Substitutions in a nanobody against PCI domain-containing protein 2 homolog

The target was the PCI domain-containing protein 2 homolog from Rhagoletis pomonella.

Target sequence: FAFEHKKDNLERFDLLQFHELAVALKEGHVRKFDEAIQRHEIFFIKCGIYLLVEKLKFIVYRNLFKRVYIIKQTHQLDLRAFQAALQFVGETDVSIDETHCIVVTLIFEGKIKGYISYSHNKLVVSKQNPFPPLNTVS

Starting nanobody, numbered sequentially along the chain: EVQLVESGGGLVQAGGSLRLSCVASGISAFEYPGAWYRQPPGNERDWVATILEEETFYADSVKGRFTVSRDNAKNTLYLQMNSLEPEDTATYYCWDPIERIWGQGTLVTVSS

Computed backbone of the complex, before any changes:
């Protein structure tokens, strides 16, 4: 009974908008996120939440970089690994300098606990909770 | 497999407050996304509030009166409803945006 209603519910209640955003956020998938924003732009504007939803993009970056951290299993992460991840998910022209700026922004906002070592082009992360849950500090 | 169970509905006088809870099973305690919808008697289901990652979004009709929140340790989504009006009378449903699963709903009746 529950199997038959999943897809039908999306079509009937205009739920696709939040489903696509939620999946893109969970995956850290920048291209999927941007496509969802553009595809459903009229809905978000009518609801008065378009600019608020667009602000989620740095959370998409944080989730992507957390996946890189989990895969690499190290406290010292080459910024080129983050650049490659960004390119894979649709930021095909992102430079290492732009990647650096994204990481610095995430550190400044408290979404990453760590610092950048310029001499080795690496992000050095905290041993404990380097990607803290967003609801624990506000 | 995700199951959602709402509770906290009931009869309340206008101007009053209620807190709805939605307990999720089979979901990780961290970064749980969630949404609340409501269906007024004889009407279609309307969006009320969404939490994605820790950002909250509200329909205009409830902004400033309702607050969506989450307790990841309890796998629970909340809807705090203040300054209730008779127009808020509806069955309230929680919805998992990832798994696309509804709860059974909890009835809120606001008397004048």
């Amino acid at each position: 009974f529950a199997f038959e209603h999943k897809k039908d519910n999306l079509e009937r209640f205009d739920l696709l908008q939040f489903h696509e955003l939620a999946v893109a956020l969970k995956e850290g998938h920048v291209r999927k996120f941007d496509e969802a924003i553009q595809r459903h732009e009229i809905f978000f504007i009518k609801c008065g939440i378009y600019l608020l939803v667009e602000k989620l993009k740095f959370i998409v970056y944080r989730n992507l970089f957390k996946r890189v951290y989990i895969i690499k299993q190290t406290h010292q992460l080459d910024l080129r690994a983050f650049q490659a991840a960004l390119q894979f998910v649709g930021e095909t022209d992102v430079s290492i300098d732009e990647t650096h700026c994204i990481v610095v922004t995430l550190i400044f906002e408290g979404k990453i606990k760590g610092y950048i070592s310029y001499s080795h082009n690496k992000l050095v992360v905290s041993k404990q909770n380097p990607f803290p849950p967003l609801n624990t500090v506000s | 497999e995700v199951q959602l169970v709402e509770s906290g509905g009931g009869l309340v006088q206008a101007g009053g407050s209620l807190r709805l809870s939605c307990v999720a099973s089979g979901i990780s305690a961290f970064e749980y996304p969630g949404a609340w919808y409501r269906q007024p008697p004889g009407n279609e289901r309307d969006w009320v509030a969404t939490i994605l990652e820790e950002e909250t979004f509200y329909a205009d009709s409830v902004k400033g009166r309702f607050t969506v929140s989450r307790d990841n340790a309890k796998n629970t989504l909340y809807l705090q409803m203040n300054s209730l009006e008779p127009e808020d009378t509806a069955t309230y449903y929680c919805w998992d945006p990832i798994e696309r699963i509804w709860g059974q709903g909890t009835l809120v009746t606001v008397s004048s």

All structures and binding outcomes here were computed, not measured.

The first variant carried I98W in the binder's CDR3, where Ile98 lay against target Ala22, Val23 and Lys26. With I98W, predicted binding ranked far below that of the starting design, which remained the incumbent. No reliable binding pose emerged, perhaps because tryptophan was too bulky for this helical surface.

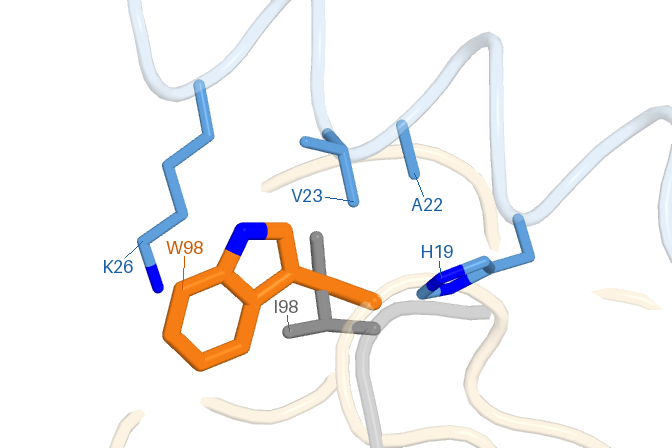
I98W beside target His19, Ala22, Val23 and Lys26, with the old side chain gray, the new one orange and target residues blue. Only one of the repeated predictions is pictured each time, with dashes for its possible hydrogen bonds; a bond that most other predictions lack is treated as absent in the text.

Next came T50M, F57L and R100K. In CDR2, Thr50 touched target Phe18, and Phe57 covered target Ile49, Leu52, Val53 and Leu56; in CDR3, Arg100 met target Leu10 and His19. Modelled binding was weaker than the incumbent's. In a shifted pose, Met50 kept Phe18, Leu57 reached only target Gly48 and Ile49, and Lys100 kept only His19. Reduced hydrophobic coverage may explain the loss.

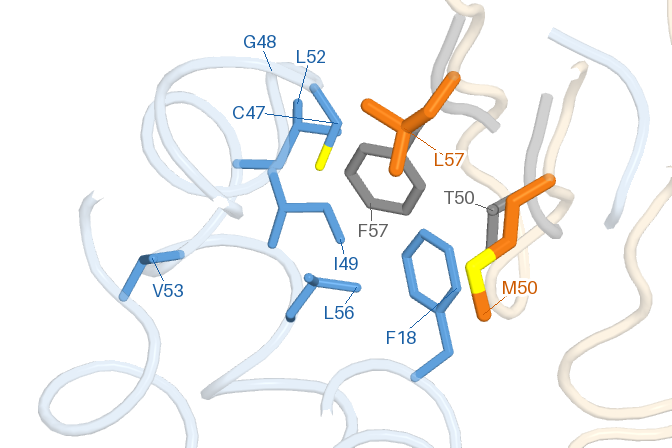
F57L and T50M near target Phe18, Gly48, Ile49 and Leu52.

Another variant combined L52I, P97V and I98W. Binder Leu52 rested on target Leu21, Ala22 and Leu25, Pro97 made a backbone hydrogen bond to target His19, and Ile98 sat by target Ala22. The substitutions rendered the binder far less potent in the prediction. It could not be placed reliably, as had happened with I98W alone.

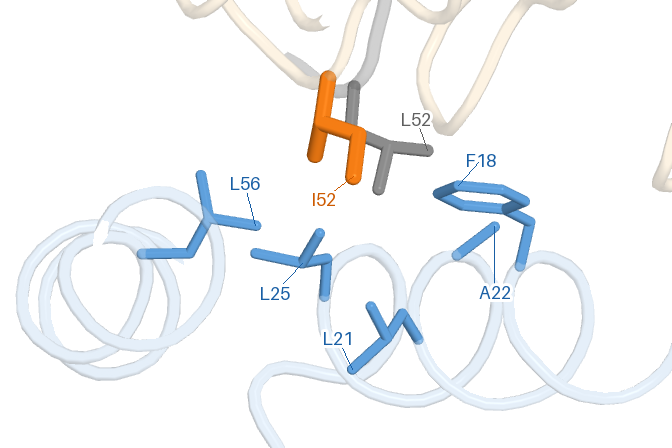
L52I, overlaid on the incumbent's pose, near target Leu21, Ala22 and Leu25.

E53S, F57L and Y58G all fell in CDR2. Glu53 touched target Ile59 and Leu134 and hydrogen-bonded to Asn63, Phe57 covered the patch around target Ile49, and Tyr58 grazed Ile49. This variant likely ranked alongside the incumbent as a binder and was not kept. Ser53 retained Ile59, Leu57 met target Phe18, Cys47 and Ile49, and Gly58 had no lasting contact. The Glu53 hydrogen bond was apparently dispensable, or its loss was offset.

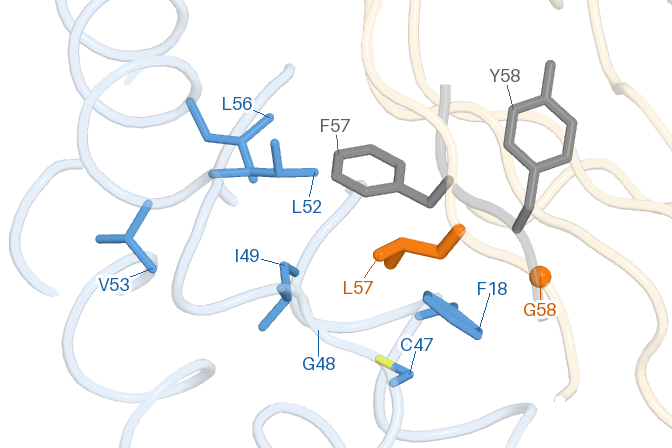
F57L and Y58G near target Phe18, Cys47 and Ile49.

F57Y added a hydroxyl to the binder ring lying on target Ile49, Leu52, Val53 and Leu56. Computed binding was far weaker than the incumbent's. There was no dependable pose, possibly because a polar group is costly to bury among aliphatic side chains.

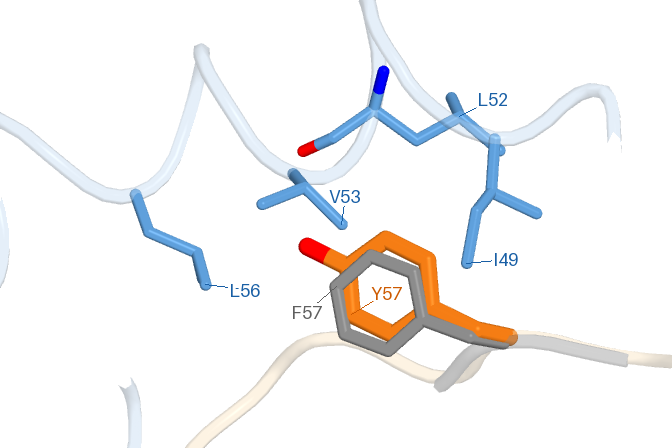
F57Y, overlaid on the incumbent's pose, near target Ile49, Leu52, Val53 and Leu56.

P97V alone replaced the CDR3 proline whose backbone bonded to target His19. It made the binder less potent in the prediction. The pose moved, and Val97 touched target Phe18 without the hydrogen bond, seemingly a poor exchange.

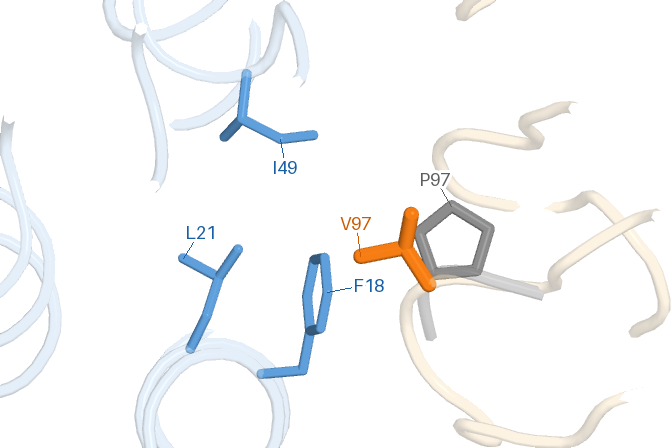
P97V near target Phe18, Leu21 and Ile49, with the old binder overlaid on the new pose.

W95Y changed the CDR3 tryptophan that leaned on target Leu15. With it, the nanobody likely ranked below the incumbent as a binder. Tyr95 touched target Leu10 instead, and binder Arg45 lost target Phe13, suggesting that the new ring gave up packing for little return.

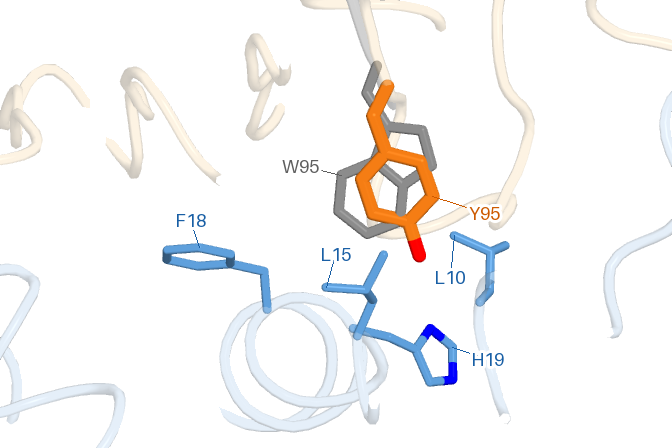
W95Y near target Leu10, Leu15, Phe18 and His19.

W95L put an aliphatic side chain in place of that same ring beside target Leu15. Predicted binding was stronger, and this variant became the incumbent. Leu95 met target Leu16, while framework Tyr37 gained hydrogen bonds to target Gln17 and the Leu15 backbone. The smaller residue may have let the framework settle closer, outweighing the loss of Arg45's contact with target Phe13 and the approach of binder Glu44 to the like-charged target Asp14.

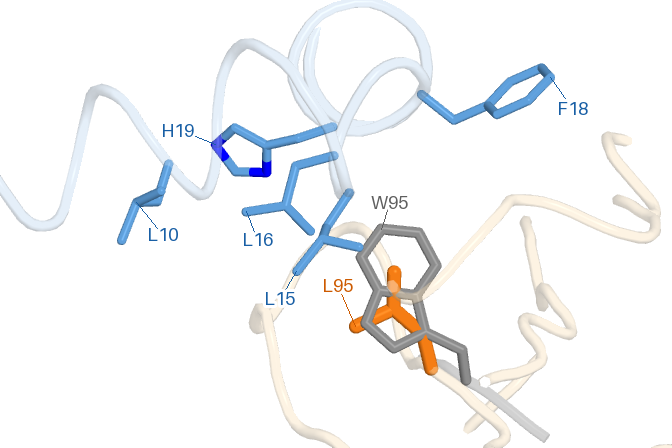
W95L near target Leu15, Leu16 and His19.

I98W was then tried on the new incumbent, where Ile98 touched target Ala22 and Lys26 and made a backbone hydrogen bond to His19. It left the binder far less potent by prediction. Trp98 reached target Ala22, Val23 and Lys26, but the His19 bond and both new Tyr37 bonds vanished, as though the large ring had propped the interface open.

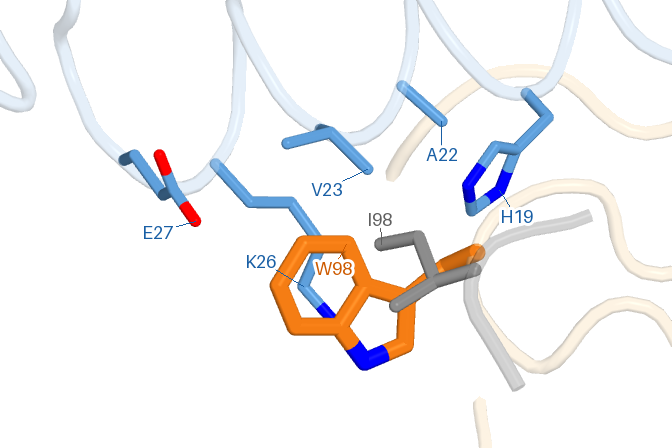
I98W near target His19, Ala22, Val23 and Lys26.

F57R replaced the binder phenylalanine now lying on target Cys47, Gly48, Ile49 and Leu52. Its expected binding ranked far below the incumbent's. No trustworthy pose was found; a charge probably suited this nonpolar patch poorly.

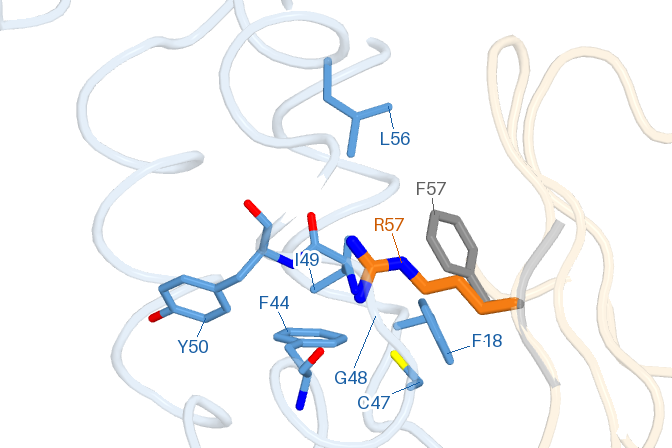
F57R, overlaid on the incumbent's pose, near target Cys47, Gly48 and Ile49.

E55L, P97V and I98W came together. Glu55 in CDR2 touched target Leu52 and formed a salt bridge with Lys55, while Pro97 and Ile98 both bonded to target His19. Modelled binding was weaker than the incumbent's. Val97 and Trp98 kept those backbone bonds, but Leu55 traded the salt bridge for contact with target Leu56, and Tyr37 lost its hydrogen bonds. Either loss could have contributed.

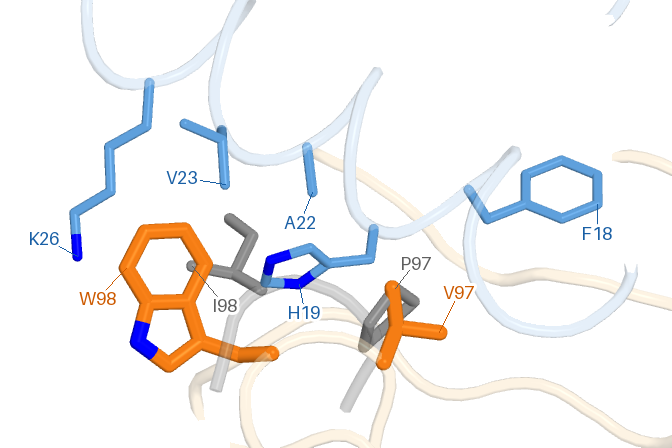
I98W and P97V near target Phe18, His19, Ala22 and Lys26.

Y32F, L95I and R100H followed. Tyr32 in CDR1 touched target Lys26, Leu95 touched target Leu16, and Arg100 met target Leu16 and His19. The set was predicted to make the binder far less potent. Phe32 kept Lys26, and His100 touched target Leu10 and hydrogen-bonded to His19, but Ile95 made no consistent contact and Tyr37 lost target Gln17. Branching near the backbone may have fitted position 95 poorly, though it was not tested alone.

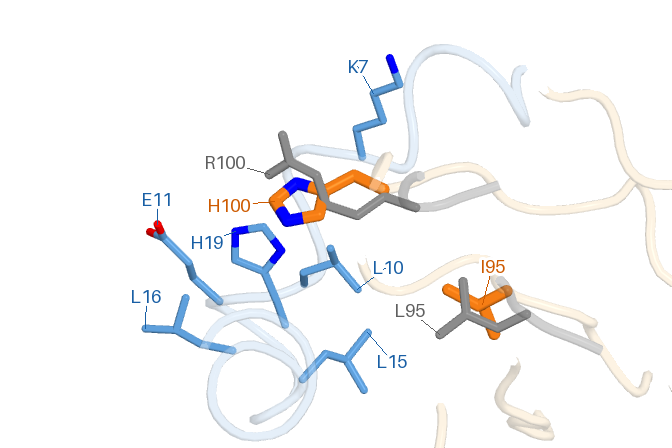
R100H and L95I near target Leu10, Leu16 and His19.

L52Q, E54D and F57Y altered CDR2. Binder Leu52 lay on target Leu21, Ala22, Leu25 and Leu56, Glu54 on target Leu134 and Asn135, and Phe57 around target Ile49. The variant likely ranked far below the incumbent as a binder. It had no convincing pose, echoing F57Y alone, and glutamine among leucines may have added to the cost.

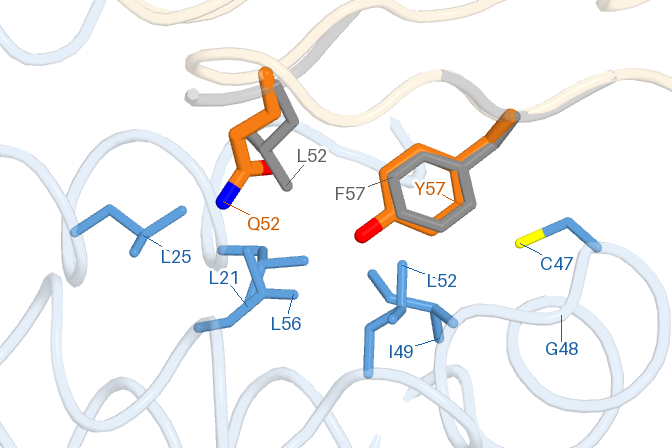
L52Q and F57Y, overlaid on the incumbent's pose, near target Leu21, Leu25 and Ile49.

Next were P33I, T50A and P97V. Pro33 in CDR1 touched target Ala22, Thr50 and Pro97 touched target Phe18, and Pro97 also bonded to His19. Computed binding was stronger, making this the incumbent. In a shifted pose, Ile33 spread across target Phe18, Leu21, Ala22 and Leu25, while binder Leu52 moved from Leu21 and Leu25 to target Ile49. Ala50 and Val97 preserved their predecessors' contacts, and Tyr32 gained target Leu25 and a hydrogen bond to Asn63. Isoleucine plausibly supplied broader packing, with alanine making room, but no single substitution can be credited.

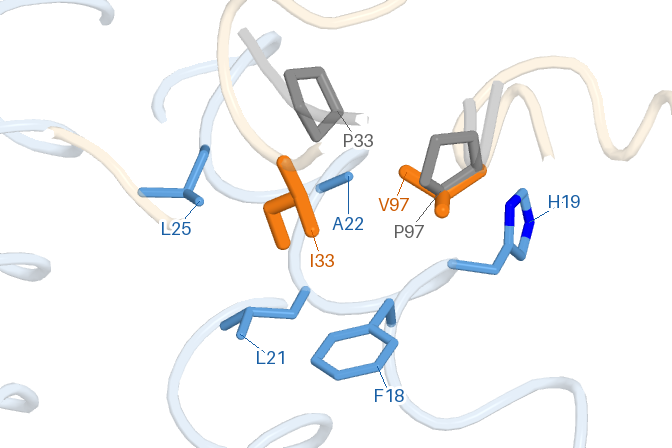
P97V and P33I near target Phe18, His19, Leu21, Ala22 and Leu25.

S28N, A50T and I98W were made on that design. Ser28 in CDR1 had no stable contact, Ala50 touched target Phe18, and Ile98 met target His19, Ala22 and Lys26. They rendered the binder far less potent in the prediction. Asn28 remained unengaged and Thr50 kept Phe18, but the pose moved, Trp98 lacked the His19 bond, and Ile33 lost target Leu21 and Leu25. Tryptophan was again the likeliest cause.

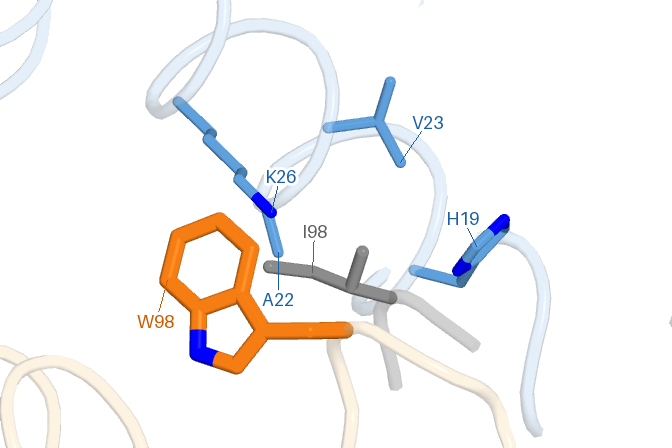
I98W near target His19, Ala22, Val23 and Lys26.

V97I enlarged the binder residue that touched target Phe18 and bonded to His19. With it, expected binding ranked below the incumbent's. Ile97 kept both interactions and added packing against His19, but neighboring Ile98 lost its backbone bond to that histidine. The extra carbon may have nudged the loop out of alignment.

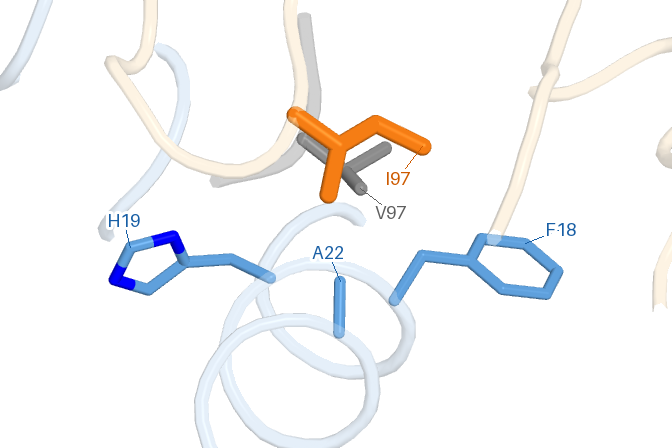
V97I near target Phe18, His19 and Ala22.

I33V, A50T and L52I changed binder Ile33, which spanned target Phe18, Leu21, Ala22 and Leu25, Ala50 on target Phe18, and binder Leu52 on target Ile49. Predicted binding was on par with that of the incumbent, which stayed. In a shifted pose, Val33 kept only Ala22 and Ile52 made just glancing contacts. Gains elsewhere, including a salt bridge from binder Glu55 to target Lys55, may have compensated.

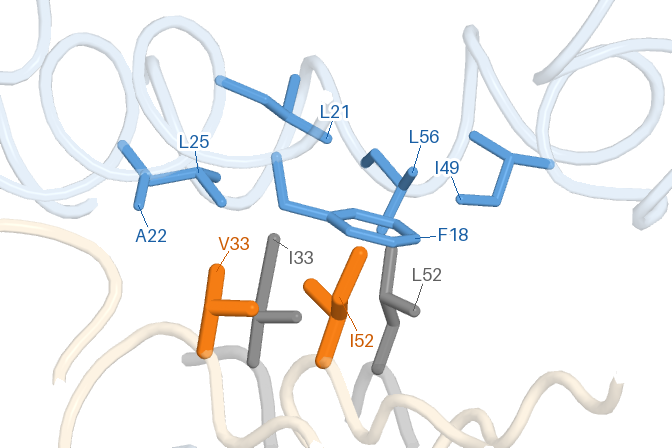
I33V and L52I near target Leu21, Ala22, Leu25 and Ile49.

The best design carried P33I, T50A, W95L and P97V. It had a confidently modelled interface and was predicted to bind far better than the start.

Final sequence: EVQLVESGGGLVQAGGSLRLSCVASGISAFEYIGAWYRQPPGNERDWVAAILEEETFYADSVKGRFTVSRDNAKNTLYLQMNSLEPEDTATYYCLDVIERIWGQGTLVTVSS

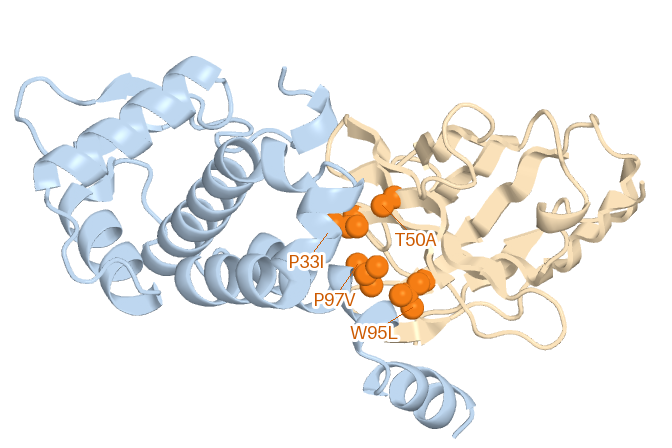
The final complex, with the target pale blue, the binder pale orange and the substituted side chains as orange spheres.

The predictions favored closely fitted hydrophobic side chains around target Phe18, supplied by binder Ile33, Ala35, Trp47, Ala50 and Val97. Ile33, Ala50 and Val97 helped as a set; valine at 97 hurt when added alone to the start. Leucine was preferred to an aromatic ring at binder position 95. The backbones of Val97 and Ile98 held target His19, Tyr32 bonded to target Asn63, and Phe57 covered the nonpolar patch around target Ile49.

The predictions argued against tryptophan at binder position 98, enlarging Val97 to isoleucine, and adding a hydroxyl or charge at 57. Extra bulk did not pay where it cost hydrogen bonds, especially those to target His19.